Client: The target is a PIN domain protein, with this sequence: MWLLDTNVLIECNKLETRPFKKSLTFTTILSLIEFPIASKYDEISVIYPSTIHYEQSFKNAVLLREKGNPLPTIDILIGTITVEKNLILVSNDIHFKSLQKIEPRLKIINSNVYIKNIQEL

The starting nanobody is: EVQLVESGGGLVQPGGSLTLSCAASGFAVGSYLMAWYRQAPGKKRELVAYITPEGDTNYMDSVKGRFTISRDNAKNSVYLQMNSLRAEDTAVYYCAKIAFVYQNGLYVVRVYWGQGTLVTVSS

Backbone model:
Amino acid sequence: MWLLDTNVLIECNKLETRPFKKSLTFTTILSLIEFPIASKYDEISVIYPSTIHYEQSFKNAVLLREKGNPLPTIDILIGTITVEKNLILVSNDIHFKSLQKIEPRLKIINSNVYIKNIQEL
Amino acid sequence: EVQLVESGGGLVQPGGSLTLSCAASGFAVGSYLMAWYRQAPGKKRELVAYITPEGDTNYMDSVKGRFTISRDNAKNSVYLQMNSLRAEDTAVYYCAKIAFVYQNGLYVVRVYWGQGTLVTVSS
Repeated sequence: MWLLDTNVLIECNKLETRPFKKSLTFTTILSLIEFPIASKYDEISVIYPSTIHYEQSFKNAVLLREKGNPLPTIDILIGTITVEKNLILVSNDIHFKSLQKIEPRLKIINSNVYIKNIQEL
Repeated sequence: EVQLVESGGGLVQPGGSLTLSCAASGFAVGSYLMAWYRQAPGKKRELVAYITPEGDTNYMDSVKGRFTISRDNAKNSVYLQMNSLRAEDTAVYYCAKIAFVYQNGLYVVRVYWGQGTLVTVSS
């Protein structure tokens, strides 16, 4: 199942097709804070970070800094939640490759692949 | 090897009920997105219902309240309870496993189909 970042939500909001499926399409409350318009889509399940997400995100931030590849707090949280929930991150941001290096379980696809996958369901 | 075997189709009168069964082998049904699709003659195949590994269910609008998808992990089986059947429900019904597979550097959807079971709703 898929977790959409803010920029993918913005991109999908421009489409007439509403490329979301109930119980299959997720985002975080963090992305809704950045793009509140997406709250109109009841097909999208909203994930709220828990204590374990913050704790693991701190560990990931330390590892990223040790490798010289710090990321914004929101991106580290989104990537951490994606792994914990066993989801596929939908993002066009190449900087998530740095997070994949310290967390190989992070699965990522771009928005074009996501839209095709949703259409084939 | 992934196998999906549907059964329980047949002829039923409008307003009647049927239970479709899907026996799966080669994988655990509880670990994957499982679905029922249908295809009426001369029409495109359409998604009817799905159940996630977490047990969340969803239905196409025209079957909401009439159809129920379920699974039994111990029997490795998926079911579709169809109530209040209508003529427009006449179709071949397919059980499907929906997997996310790594292909050419990308995670893509792969759908594994059964052979189908015919449901005919007719007076």

Consultant: Every structure and binding effect here is computed rather than measured.

Client: Counting sequentially along each chain, the first trial is Y50E in the nanobody's CDR2. What happens?

Consultant: Tyr50 hydrogen-bonds to the backbone of target Lys22 and rests against target Leu24. With glutamate, the design is predicted to bind worse, and no reliable bound arrangement emerges. A charged side chain probably cannot replace the ring against leucine. The starting design remains the template, the best so far, on which each change is made.

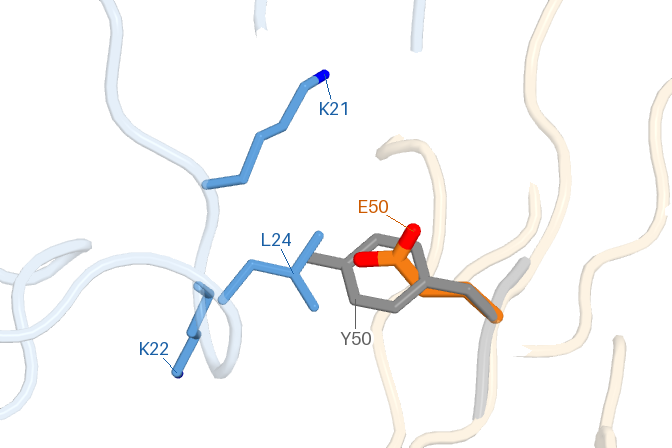
Y50E, laid onto the earlier pose near target Lys21, Lys22 and Leu24, with the old side chain gray, the new one orange and target residues blue. In every panel, a dashed line is a polar contact in that particular model; some don't hold up in repeat predictions, and the text doesn't count them.

Client: What about F100Y, in CDR3?

Consultant: Phe100 lies against Met1, Trp2 and Ile88 of the target. Computed binding goes down. The variant's placement is uncertain, but the added hydroxyl may be costly to bury among these largely nonpolar residues.

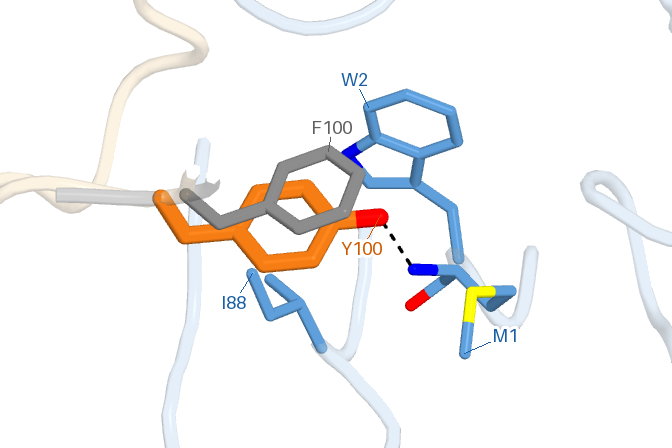
F100Y with target Met1, Trp2 and Ile88.

Client: And T52S, in CDR2?

Consultant: Thr52 only grazes target Ser23 and Leu24. Serine underperforms in silico and leaves no dependable pose. Such light contact doesn't explain the loss, though threonine's methyl group might help shape the loop.

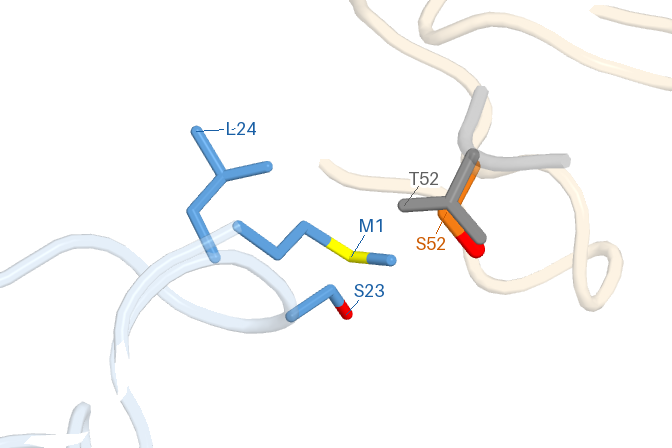
T52S beside target Met1, Ser23 and Leu24.

Client: How does Y50H fare?

Consultant: This again replaces the tyrosine that meets target Lys22 and Leu24, and the result is a predicted loss. The complex cannot be modelled with confidence. Histidine is aromatic, but shorter and more polar, so like glutamate it may fail to supply both the packing and the hydrogen bond.

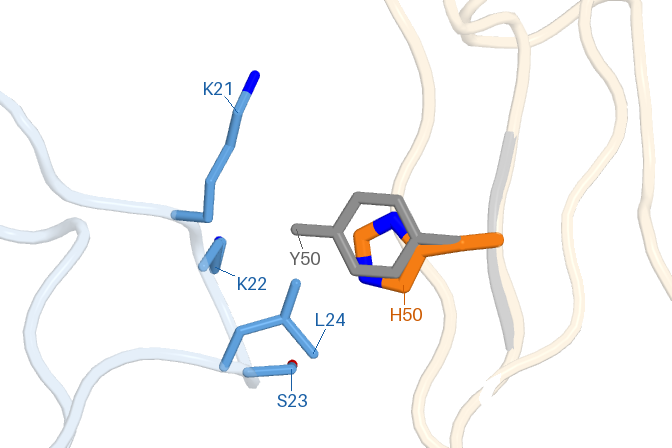
Y50H, laid onto the earlier pose, with target Lys21, Lys22, Ser23 and Leu24.

Client: What does V111I do in CDR3?

Consultant: Val111 has no consistent contact with the target. The isoleucine variant is predicted to bind better and becomes the template. Ile111 just brushes target Glu120, while binder Tyr107 loses contact with target Ile109. These contacts hardly account for a gain; perhaps the extra carbon helps support the loop.

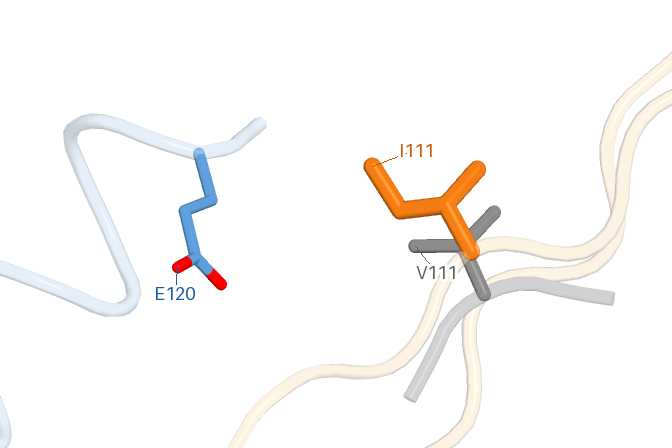
V111I near target Glu120.

Client: What comes of L106D, in the same loop?

Consultant: Leu106 sits against target Val113. Computed binding goes up sharply, and the change joins V111I in the template. Asp106 still touches Val113, and binder Tyr107 regains target Ile109. Leucine's greasy bulk seems unnecessary here. Aspartate may seat the loop better while leaving its charge exposed to water.

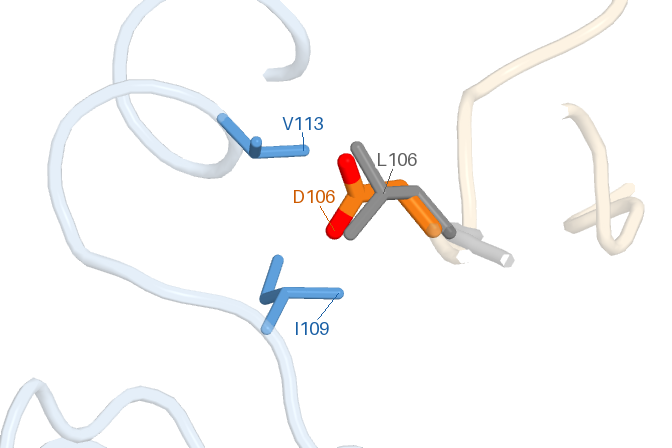
L106D with target Ile109 and Val113.

Client: In CDR1, what about L33Y?

Consultant: Leu33 leans on target Leu24. Tyrosine brings a large predicted loss. It keeps that contact, reaches target Met1 and hydrogen-bonds to the backbone of target Ser23. More contacts need not mean a better fit, and the ring is plausibly too bulky for this spot.

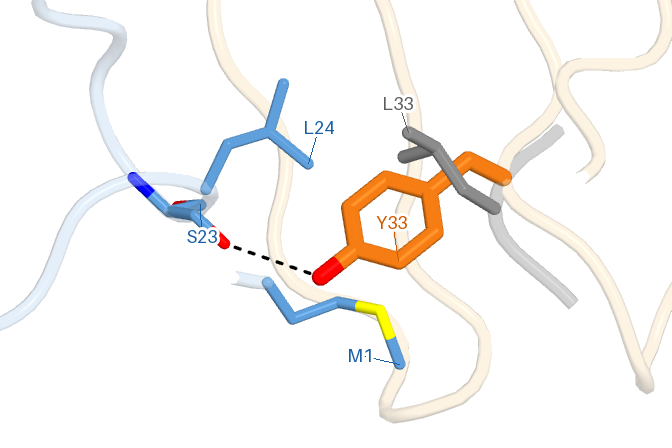
L33Y beside target Met1, Ser23 and Leu24.

Client: And L33I?

Consultant: The same leucine against target Leu24 gives way to its isomer. Computed binding is about level, so the template keeps leucine. Ile33 also touches Leu24, suggesting that size and nonpolar character matter more here than branching.

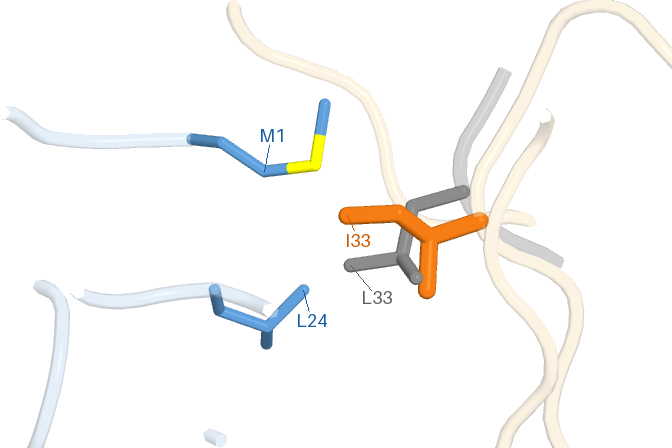
L33I with target Met1 and Leu24.

Client: What happens with F100I?

Consultant: The phenylalanine ring in CDR3 covers target Met1, Trp2 and Ile88. Isoleucine outperforms it by a wide margin in silico and is carried into the template. Ile100 keeps those partners, and binder Asp56 in CDR2 now meets target Ser23. A compact, branched hydrocarbon may fit this patch better than a ring, letting CDR2 settle against the target too.

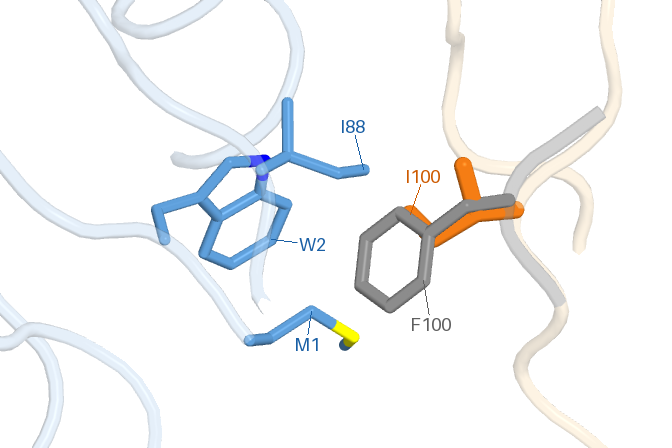
F100I among target Met1, Trp2 and Ile88.

Client: From there, what does I100H do?

Consultant: It replaces the isoleucine resting on target Met1, Trp2 and Ile88, and the design is predicted to bind far worse. His100 touches Ile88 and Trp2 and hydrogen-bonds to the latter, but loses Met1. Binder Val109 also loses a contact with target Glu120. As with tyrosine, the likely problem is polarity in a nonpolar patch, which the new bond doesn't repay.

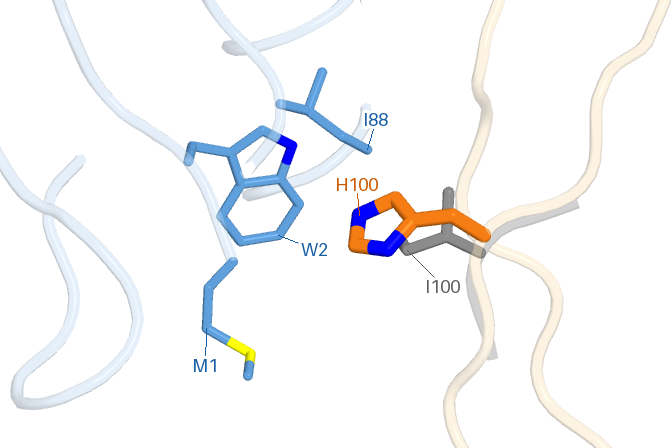
I100H with target Met1, Trp2 and Ile88.

Client: How about Y107I, also in CDR3?

Consultant: Binder Tyr107 lies across the target's Ile88, Lys107 and Ile109, and its backbone hydrogen-bonds to target Asn117. Computed binding drops steeply. Ile107 retains all these partners, but binder Asp106 parts from target Val113, and binder Val109 from target Glu120. The broad ring probably covers the surface more fully and holds its loop neighbours in place.

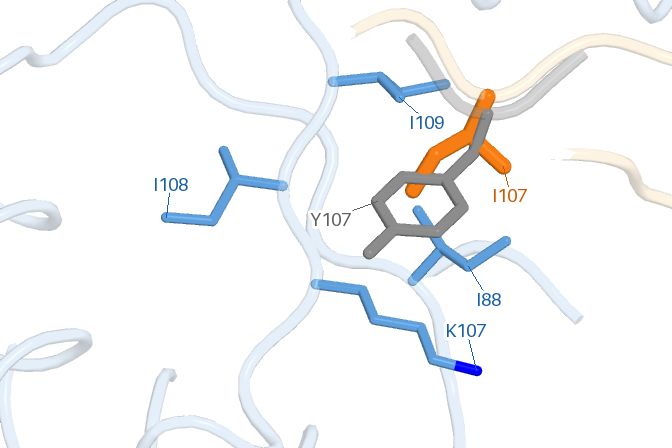
Y107I beside target Ile88, Lys107, Ile108 and Ile109.

Client: What is the effect of I98L?

Consultant: Ile98, near the start of CDR3, contacts target Leu121. The leucine variant underperforms in silico. Leu98 still reaches Leu121, but binder Val109 comes away from target Glu120. Moving the side chain's branch point may subtly alter how the loop sits.

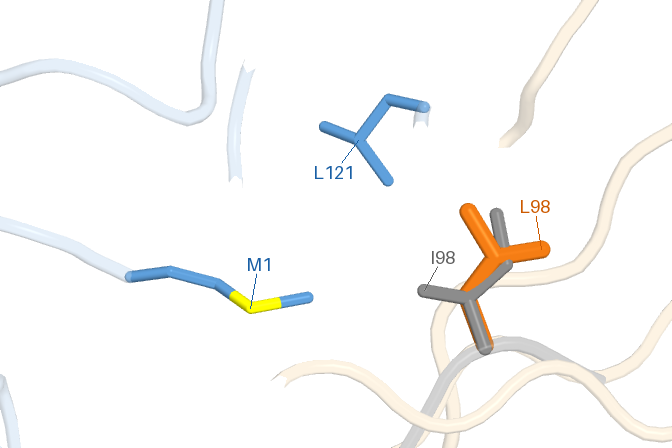
I98L with target Met1 and Leu121.

Client: And N58D, in CDR2?

Consultant: In the template, Asn58 touches target Lys22 and hydrogen-bonds to its backbone and to target Ser23. Predicted binding hardly moves, and asparagine stays. Asp58 keeps the touch but loses the hydrogen bonds, while binder framework Lys64 is no longer close to the similarly charged Lys22. Reduced repulsion could offset the missing bonds.

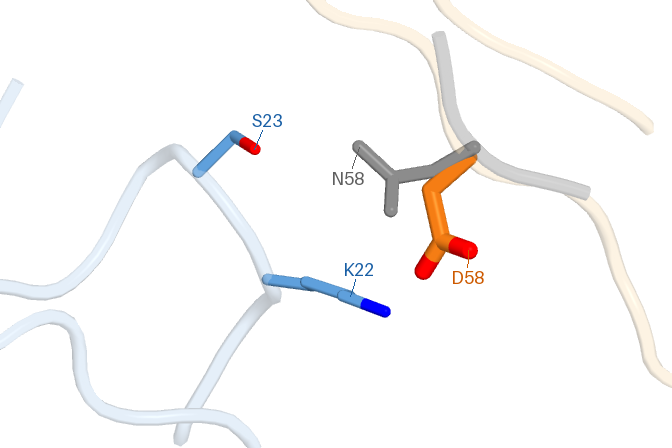
N58D near target Lys22 and Ser23.

Client: What does I98F give?

Consultant: A ring takes the place of the isoleucine against target Leu121, and the predicted loss is large. Phe98 maintains that contact, but binder Ile100 loses target Trp2, and binder Asn58 loses its bond to the backbone of target Lys22. The extra bulk seems to push other parts of the interface out of position.

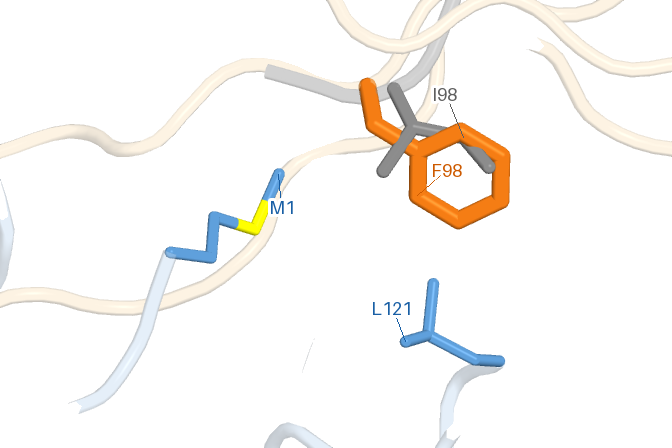
I98F beside target Met1 and Leu121.

Client: How does V108F turn out?

Consultant: Val108 in CDR3 only skims target Val113 and Asn117. The trial is roughly neutral in silico, so the template is unchanged. Phe108 presses against Val113, but binder Asp106 loses that same partner and binder Ile100 loses target Trp2. It looks like a trade of contacts with no net benefit.

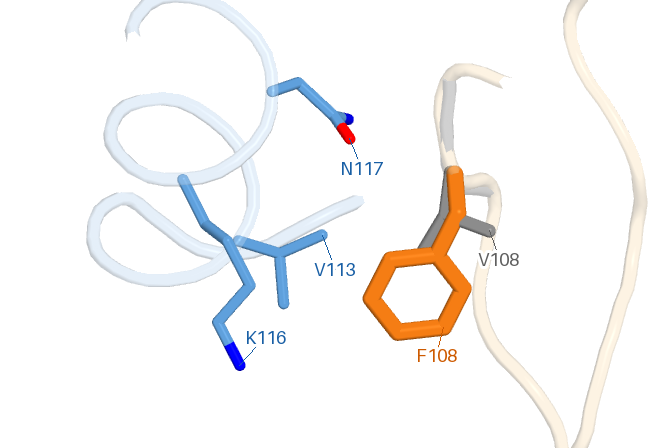
V108F with target Val113, Lys116 and Asn117.

Client: What about L33G?

Consultant: Leu33 now touches both Met1 and Leu24 of the target. With glycine, computed binding goes down. Gly33 makes no lasting contact, and binder Asp56 slips away from target Ser23. Removing the side chain presumably leaves a gap and may loosen CDR1.

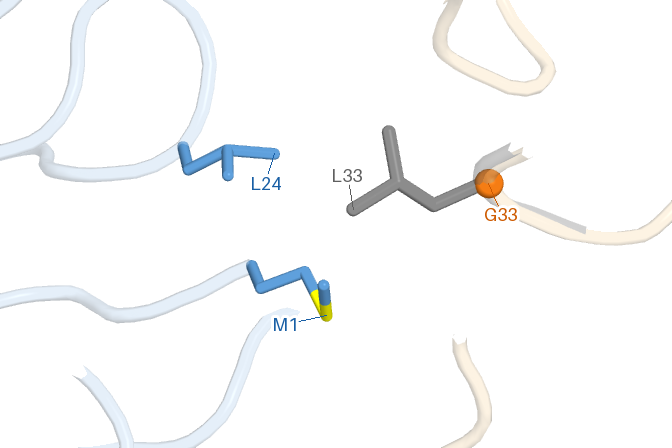
L33G near target Met1 and Leu24.

Client: And L33V?

Consultant: This shortens the side chain that meets target Met1 and Leu24. The variant is predicted to bind about as well as the template, which keeps Leu33. Val33 holds Met1 but not Leu24, and binder Lys64 is no longer near target Lys22. A modest aliphatic side chain appears sufficient here.

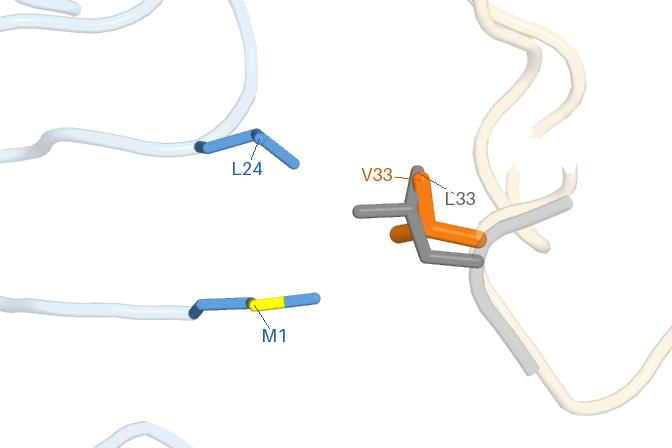
L33V with target Met1 and Leu24.

Client: What happens with I98M?

Consultant: The isoleucine on target Leu121 becomes a flexible, unbranched chain, for a predicted loss. Met98 still touches Leu121, so the contacts don't explain it. Taken with leucine and phenylalanine, the result suggests that this position needs isoleucine's compact shape, branched close to the backbone.

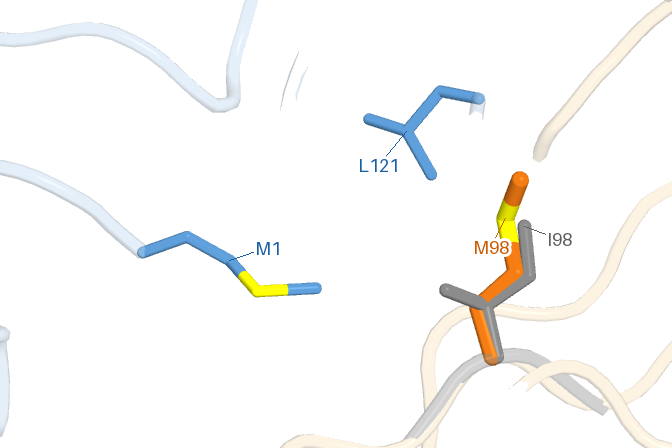
I98M beside target Met1 and Leu121.

Client: Which design ranks best overall?

Consultant: The one carrying F100I+L106D+V111I. It is predicted to bind far better than the starting design, and its interface is modelled with confidence. Its sequence is: EVQLVESGGGLVQPGGSLTLSCAASGFAVGSYLMAWYRQAPGKKRELVAYITPEGDTNYMDSVKGRFTISRDNAKNSVYLQMNSLRAEDTAVYYCAKIAIVYQNGDYVVRIYWGQGTLVTVSS

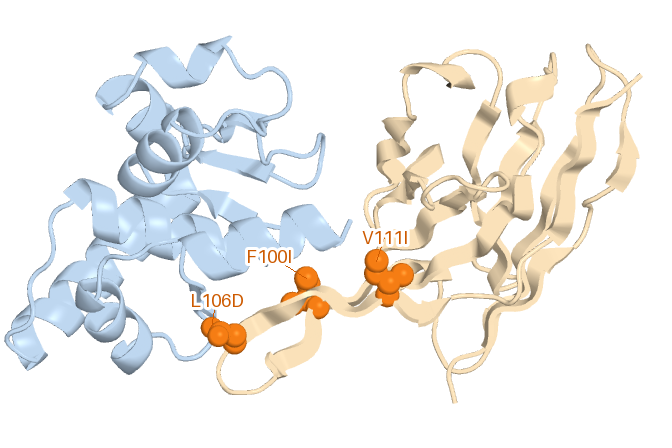
The whole final complex, with the target pale blue, the binder pale orange and the side chains that differ from the start as orange spheres.

Client: So what does this target want from a binder?

Consultant: The predictions favor a closely fitted, mostly nonpolar CDR3. That means isoleucine at binder position 100 for target Met1, Trp2 and Ile88, isoleucine at 98 for target Leu121, and tyrosine at 107 across target Ile88, Lys107 and Ile109. Binder Val109, never varied, adds packing on target Trp2, Asn117, Glu120 and Leu121, and its backbone, like that of Tyr107, hydrogen-bonds to Asn117. Aspartate at 106 and isoleucine at 111 are also favored, possibly through their effect on the loop.

Elsewhere in the binder, the predictions favor keeping Tyr50 for the target's Lys22 backbone and Leu24, keeping Thr52, and having leucine, isoleucine or valine at 33. Position 58 tolerates aspartate, and 108 tolerates phenylalanine.

They argue against polar rings at 100, glutamate or histidine at 50, tyrosine or glycine at 33, shrinking 107 to isoleucine, and reshaping or enlarging 98. On this surface, an added hydrogen bond is not expected to make up for a side chain that fits poorly.